Fitting a two-helix minibinder to citrate synthase

How does a helix grip a surface made partly of loops? This site on citrate synthase from Pseudomonadota mixes nonpolar patches with exposed backbone, histidines and positively charged side chains. A binder has to cover the greasy parts while compensating any polar groups it strips of water.

The target sequence is: MTTTSIATSDETSITIRGNDLVADLIGGIGFTEMIYLLFTGRRPDKSDMRVLDACLVTLAEHGFTPGAIATRLIADAVPDQMQSAIAGGLLTVGGIYAGSMEGCAQMLVEAVAADDRDAHISAVVADHVARKAPIHGFGHARHKPDDPRSPALLKVAEEAGRSGKYVAALLAFGEEFDRQRGRHMTINATGAIAALLLEIGIEADIARGVALVSRTAGLVGHVLEEKQTRSARAIAEATRKAVPYAPAEN

The starting minibinder, 66 residues long, is: SSDALEKKLGQLIIKQFQGVAELKRLFKAYEENGKDPDIESKIILANNRIEDLPKRIGQQWVKVMS

In silico complex, binder last:
């Protein structure tokens, strides 16, 4: 039997995850709490909300991404159809962030569940080093600075009392990777967010929903700015210049 | 020159969309091949190569528009 636990309504009331929309939620909670409630079916505490809010803020806007560019081009071509522009932009985001975030979250869950966490981490890192393979949630710092978002996110978790077993495992992976490689390995924002979402009870397989909801806010900003200061023509001209015409050879 | 700056901006934009296309192909192959660790490694490397392109595009955009 197929059922839903998200929402129901009758002539006089609307219930969301077992909460009365009018009596309890409108004016009673913030949007970050609503996101958490929809995704998990549970009410968060202040610490869960603080951590989720920091993750949402971090993911909201990353500049002229493929999604932002696609959104701006659609907004210019089809004015006053914001939903089409945003939908088009979200199509380009796909599994890129969610895949690496989910991969890091799964890695952390396995390490925490292991009988000997540190032996498990050491073996995983040894395998990646031997194969010269990258590891989810970590970039390399050889040619660029550390990701400043990661320490900022981890500090929020610490202040909120959410620097628990998944954050500890993430840090242990980093230390072990540094030790076995002999040089620093950056925790990127994706890895930090993966650990933080686990600490507040958001499972790895729904973490991409957090990214998509958050990115929509940034894409709305791009739609609105495109109406004020058009970029679509400059984008098209720049790409045309990057691929010059050459006649076919006979 | 101004023309060279615009060409570089276009090259960065094209590179970013090529990277997205590559990642989509790799994710499809990953799912079809039992989440193969070698394909997973290629996904991570491809993502790392394009991760800073939005910042570089933004920086180049400022040069073009100034």

All structures and binding effects here are computed, not measured. Each round changes the baseline, meaning the best design so far. Residues belong to the binder unless marked as the target's.

Q: The starting design has no reliable placement on the target, so its contacts are unknown. What does Phe27Glu+Gly58Asn, one change in each helix, do?

A: Predicted binding is greatly improved, and this becomes the baseline. Glu27 rests against target Gly95, while Asn58 has no consistent partner. That sparse picture does not explain the gain or show which change is responsible.

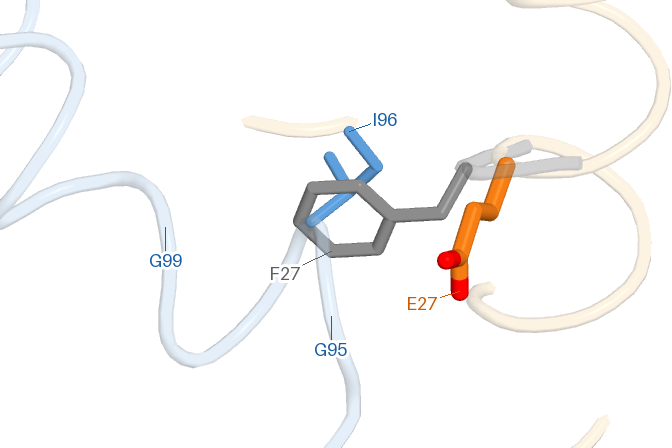
Phe27Glu near target Gly95, Ile96 and Gly99, with the old side chain gray, the new one orange and target residues blue. In every panel, a dashed line is a polar contact in that particular model; a bond that most other predictions lack is treated as absent in the text.

Q: In helix 1, Ile13 packs against target Ile69 and Thr239. In helix 2, Ser41 meets target Pro134. How does Ile13Thr+Ser41Leu fare?

A: It is expected to reduce affinity sharply, and is dropped. No dependable bound arrangement remains. Threonine may be too small and polar for its patch, or leucine may crowd the proline.

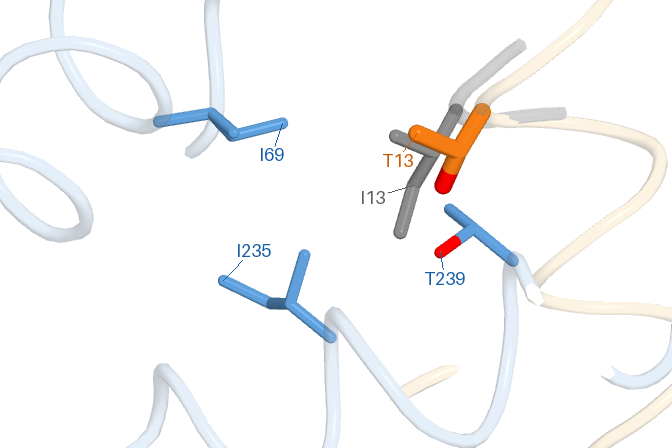
Ile13Thr laid onto the earlier pose, with target Ile69, Ile235 and Thr239.

Q: Glu6 in helix 1 forms a salt bridge with target Lys241, and Glu40 in helix 2 hydrogen-bonds to target His136. What about Glu6Asp+Glu40Val?

A: Predicted binding is reduced, so the baseline stands. Asp6 keeps the bridge, while Val40 only grazes the histidine. Either the shorter acid or the branched valine, which suits helices less well, could be responsible.

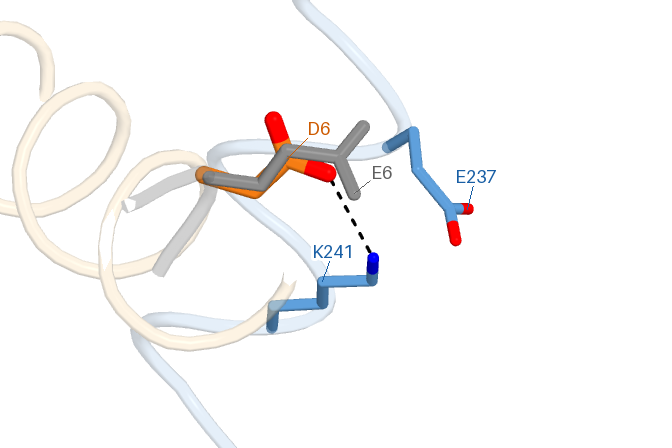
Glu6Asp beside target Glu237 and Lys241.

Q: Leu9 in helix 1 covers target Ala238, and Pro54 in helix 2 lies against target Phe64 and Thr65. What follows from Leu9Gly+Pro54Asp?

A: The pair is predicted to be strongly deleterious and is set aside. The binder's placement becomes uncertain. Glycine removes a nonpolar side chain and may loosen the helix, while aspartate may bury a charge.

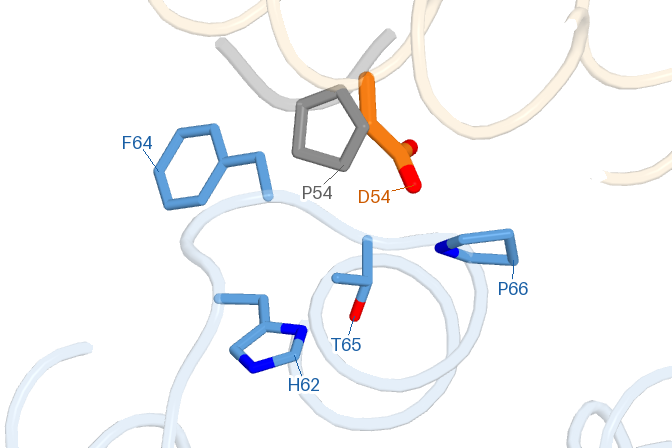
Pro54Asp laid onto the earlier pose, with target His62, Phe64, Thr65 and Pro66.

Q: Lys7 in helix 1 leans on target Lys241, and Ile44 in helix 2 spans target Pro134, Ile135 and His136. How does Lys7Tyr+Ile44Gln compare?

A: Predicted binding falls steeply, and neither change is kept. The complex has no convincing arrangement. Losing isoleucine's nonpolar fit against the loop is a plausible cause, though tyrosine may contribute.

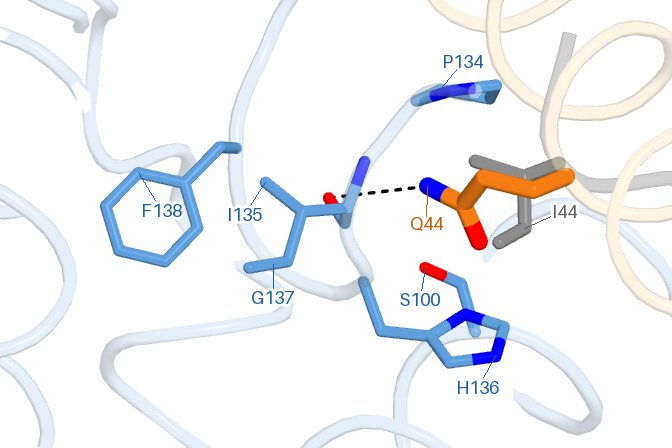
Ile44Gln near target Pro134, Ile135 and His136.

Q: Lys24 in helix 1 brushes target Leu91, and Leu45 in helix 2 sits on target Pro134. What does Lys24His+Leu45Asp bring?

A: It is expected to reduce affinity and is not retained. His24 has no stable partner, and Asp45 still meets the proline. A charge probably suits that ring poorly, even though Ser41 gains a hydrogen bond to target Arg131.

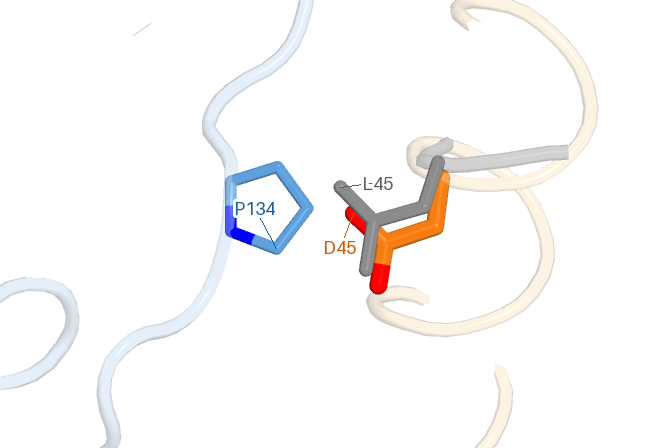
Leu45Asp beside target Pro134.

Q: Glu27 rests on target Gly95, and Asp52 in helix 2 just reaches target Arg142. What happens with Glu27Tyr+Asp52Glu?

A: Predicted binding is essentially unchanged, and the baseline stays. Tyr27 lies across target Gly95 and Gly99, while Glu52 makes no lasting contact. Position 27 apparently does not require an acid.

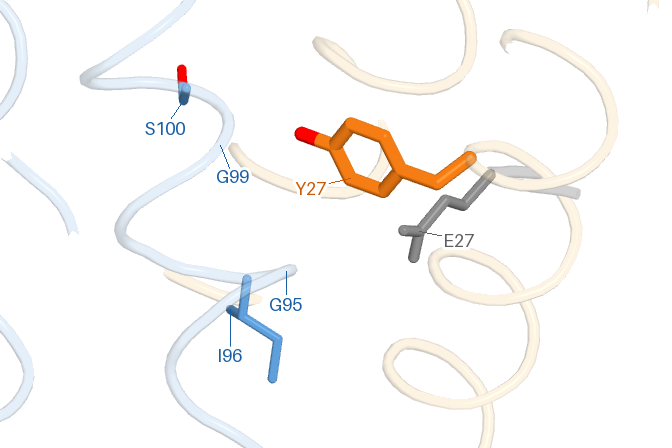
Glu27Tyr with target Gly95, Ile96, Gly99 and Ser100.

Q: Along helix 2, Asn47 skims target Ile96 and Ser100, Pro54 meets target Phe64 and Thr65, and Gln59 has no regular partner. What about Asn47Glu+Pro54Thr+Gln59Glu?

A: The trio is expected to enhance affinity greatly and is carried forward. Glu47 hydrogen-bonds to target Ser100, Thr54 packs against target Thr65, and Glu59 stays free. Other contacts come and go, with Asn58 gaining a bond to the backbone of target His62. Removing proline may let the helix settle differently, but that change is not tested alone.

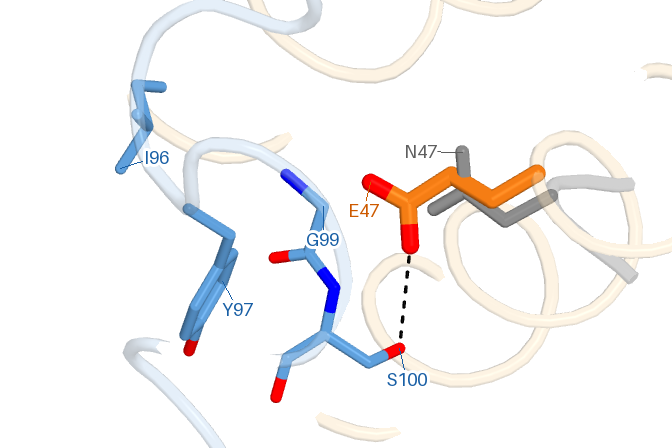
Asn47Glu with target Ile96, Tyr97, Gly99 and Ser100.

Q: In helix 1, Gly10 lightly touches target Ala238, Thr239 and Ala242. Gln16 bonds to the backbone of target Phe64 and meets target Pro66. How does Gly10His+Gln16Thr do?

A: Predicted binding is much reduced, leaving the baseline in place. No clear binding mode emerges. Histidine may not fit so close to the target helix, and threonine may fall short of the backbone.

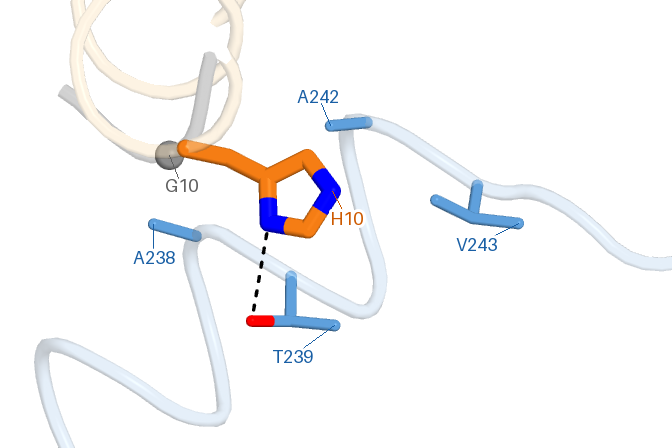
Gly10His near target Ala238, Thr239, Ala242 and Val243.

Q: Glu27 now bonds to the backbone of target Gly95, Pro37 in helix 2 grazes target Arg131, and Glu40 bonds to target His136. What does Glu27Met+Pro37Arg+Glu40Ala do?

A: It is predicted to be neutral and is not adopted. Met27 and Ala40 keep only faint contacts. Arg37 pairs with target Asp127 but also approaches the like-charged target Arg131. Gains and losses may cancel, or the lost bonds may matter little.

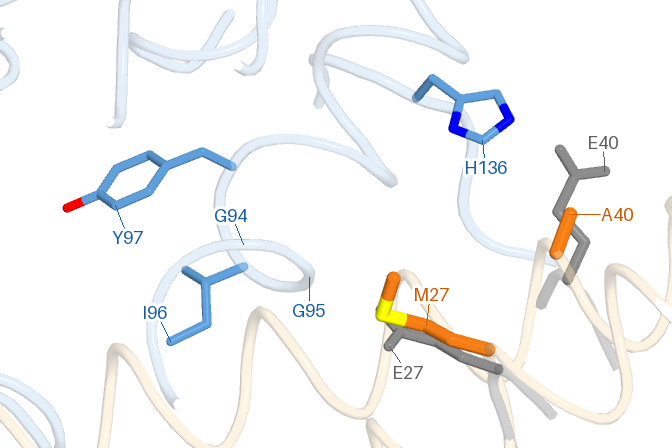
Glu27Met+Glu40Ala with target Gly94 through Tyr97 and His136.

Q: Gly10 sits by target Ala238, Thr239 and Ala242, and Asn58 bonds to the backbone of target His62 and Phe64. What comes of Gly10Gln+Asn58Val?

A: A large loss of affinity is expected, and the pair is discarded. The binder cannot be placed reliably. Valine's side chain cannot form hydrogen bonds, and bulk at position 10 may again obstruct the approach.

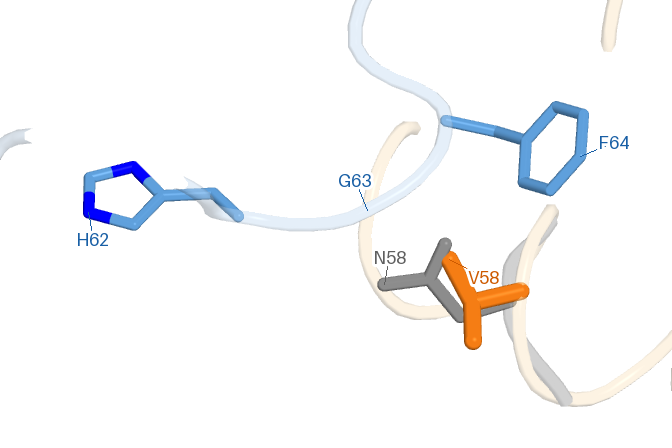
Asn58Val laid onto the earlier pose, with target His62, Gly63 and Phe64.

Q: Lys24 and Glu27 bond to the backbone of target Leu91 and Gly95 respectively, and Leu45 covers target Pro134. How about Lys24Phe+Glu27Gln+Leu45Glu?

A: The set is predicted to be deleterious, so the baseline holds. Gln27 preserves its bond, Phe24 lies against target Gly95, and Glu45 stays on the proline. The cost may come from losing lysine's bond or from putting a charge on that ring.

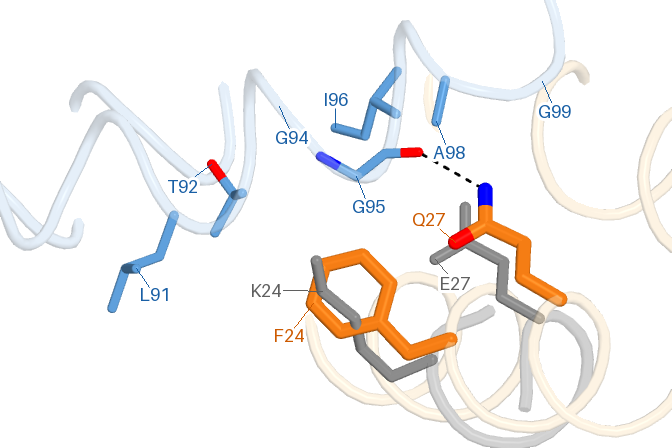
Lys24Phe+Glu27Gln near target Leu91, Thr92 and Gly95.

Q: Neither Glu31 in helix 1 nor Lys55 in helix 2 consistently touches the target. What does Glu31Thr+Lys55Asp do?

A: Predicted binding is improved, making this the baseline. Thr31 brushes target Tyr97. Asp55 hydrogen-bonds to target His62 and lies against target Arg142, which now forms a salt bridge with the binder's Glu59. Swapping positive for negative charge probably suits this basic patch.

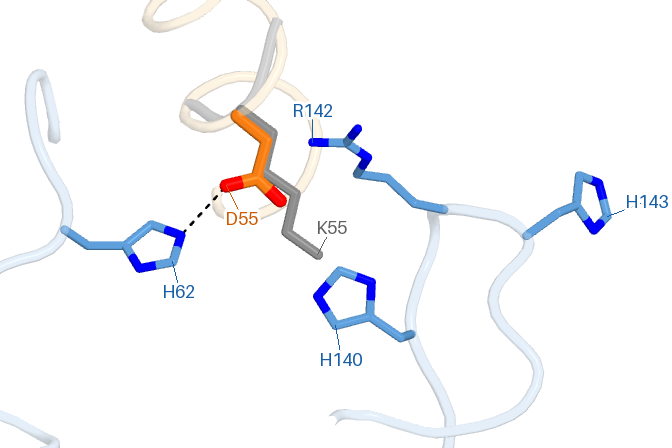
Lys55Asp with target His62, His140, Arg142 and His143.

Q: Glu40 bonds to target His136, and Glu59 pairs with target Arg142. What is the effect of Glu40Asp+Glu59Phe?

A: Expected affinity is about the same, and the baseline is retained. Asp40 keeps the histidine bond, while Phe59 finds no partner. The salt bridge from position 59 therefore seems dispensable.

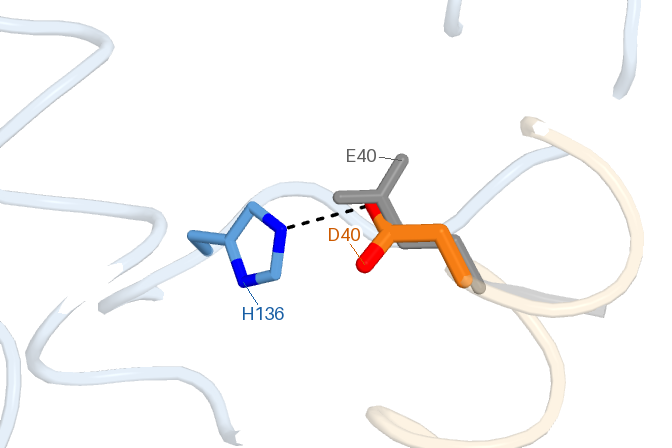
Glu40Asp beside target His136.

Q: In helix 2, Asn58 bonds to the backbone of target His62 and Phe64, and Trp61 contacts target Phe64, Ser231 and Ile235. How does Asn58Thr+Trp61Phe fare?

A: Predicted binding is reduced, and both changes are dropped. Thr58 bonds only to target Phe64, and Phe61 no longer reaches target Ile235. Each replacement seems to do only part of the original job.

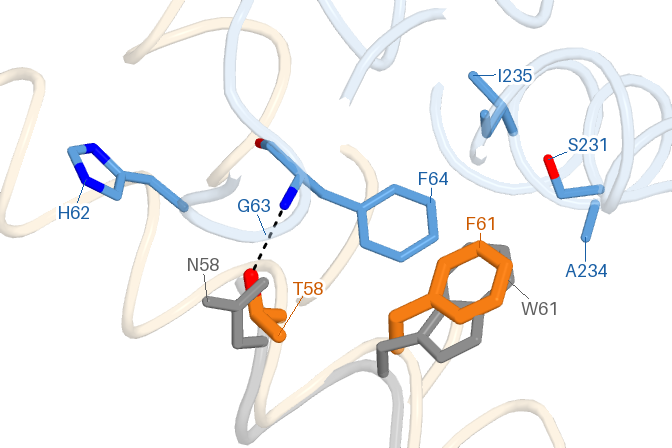
Asn58Thr+Trp61Phe near target His62, Phe64, Ser231 and Ile235.

Q: The target backbone bonds to the binder's Lys24 through Leu91 and Val93, and to its Asn58 through His62 and Phe64. What about Lys24Phe+Asn58Ser?

A: This is expected to reduce affinity and is not kept. Phe24 rests on target Thr92, and Ser58 only skims target Gly63 and Phe64. The new packing apparently cannot replace the backbone bonds.

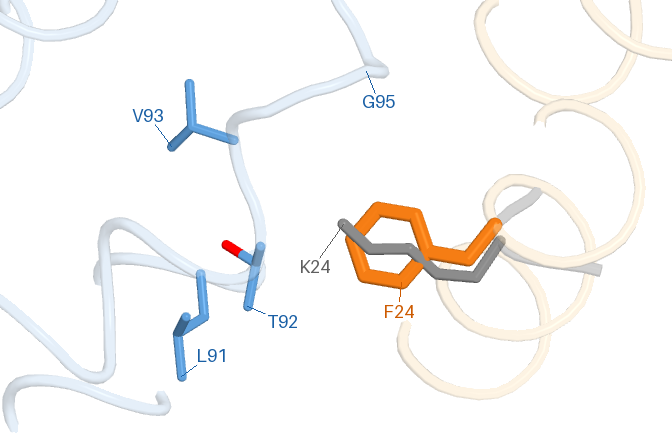
Lys24Phe with target Leu91, Thr92, Val93 and Gly95.

Q: Gln16 bonds to the backbone of target Phe64 and touches target Pro66, while Glu40 bonds to target His136. What happens with Gln16Asn+Glu40Ala?

A: The pair is predicted to be neutral, so the baseline stays. Both bonds disappear, although Asn16 still meets the proline. Either they contribute little, or new packing by Phe17, Leu23 and Lys24 compensates.

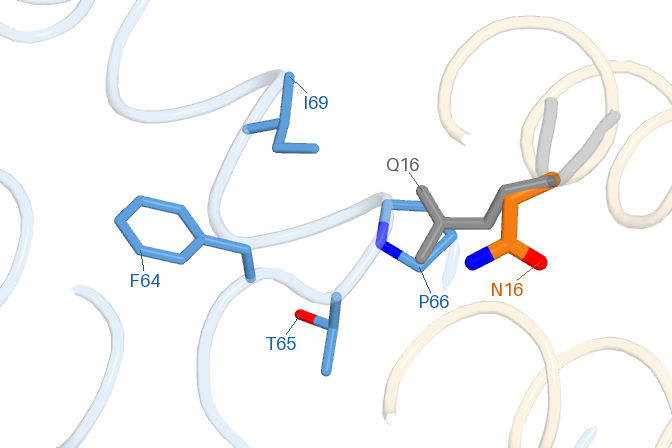
Gln16Asn with target Phe64, Thr65, Pro66 and Ile69.

The best design overall comes from round 13 and carries Phe27Glu+Glu31Thr+Asn47Glu+Pro54Thr+Lys55Asp+Gly58Asn+Gln59Glu. Its predicted binding is greatly improved over the start, and its interface is modelled with confidence.

Its sequence is: SSDALEKKLGQLIIKQFQGVAELKRLEKAYTENGKDPDIESKIILAENRIEDLTDRINEQWVKVMS

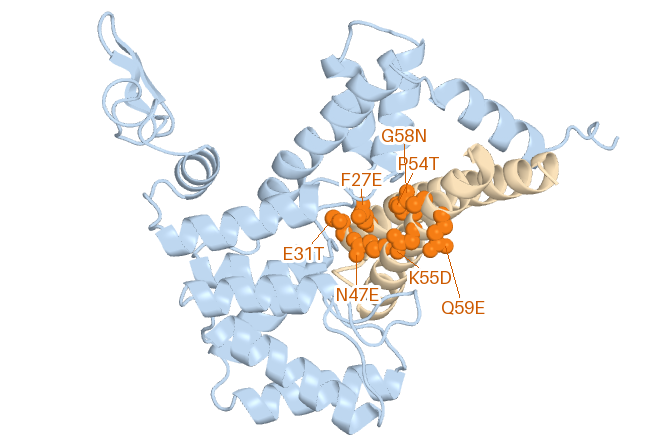
The whole final complex, with the target pale blue, the binder pale orange and side chains that differ from the start as orange spheres.

For this target, the predictions favor nonpolar packing alongside polar side chains that reach loop backbone. Leu9 and Ile13 cover the target's helices, Ile44 and Leu45 meet the loop around target Pro134, and Trp61 spans target Phe64 and Ile235. Lys24 and Asn58 supply backbone hydrogen bonds. The favored helix 2 also has threonine rather than proline at 54, with acids at 47 and 55 facing target Ser100 and the patch around target His62 and Arg142.

Positions 27, 40 and 59 appear more flexible in what they accept. The predictions argue against bulk at 10, glycine at 9, polar replacements at 13 and 44, acids at 45 and 54, and giving up the backbone bonds at 24 and 58. Because the changes always come in groups, each of these single-position preferences remains an inference.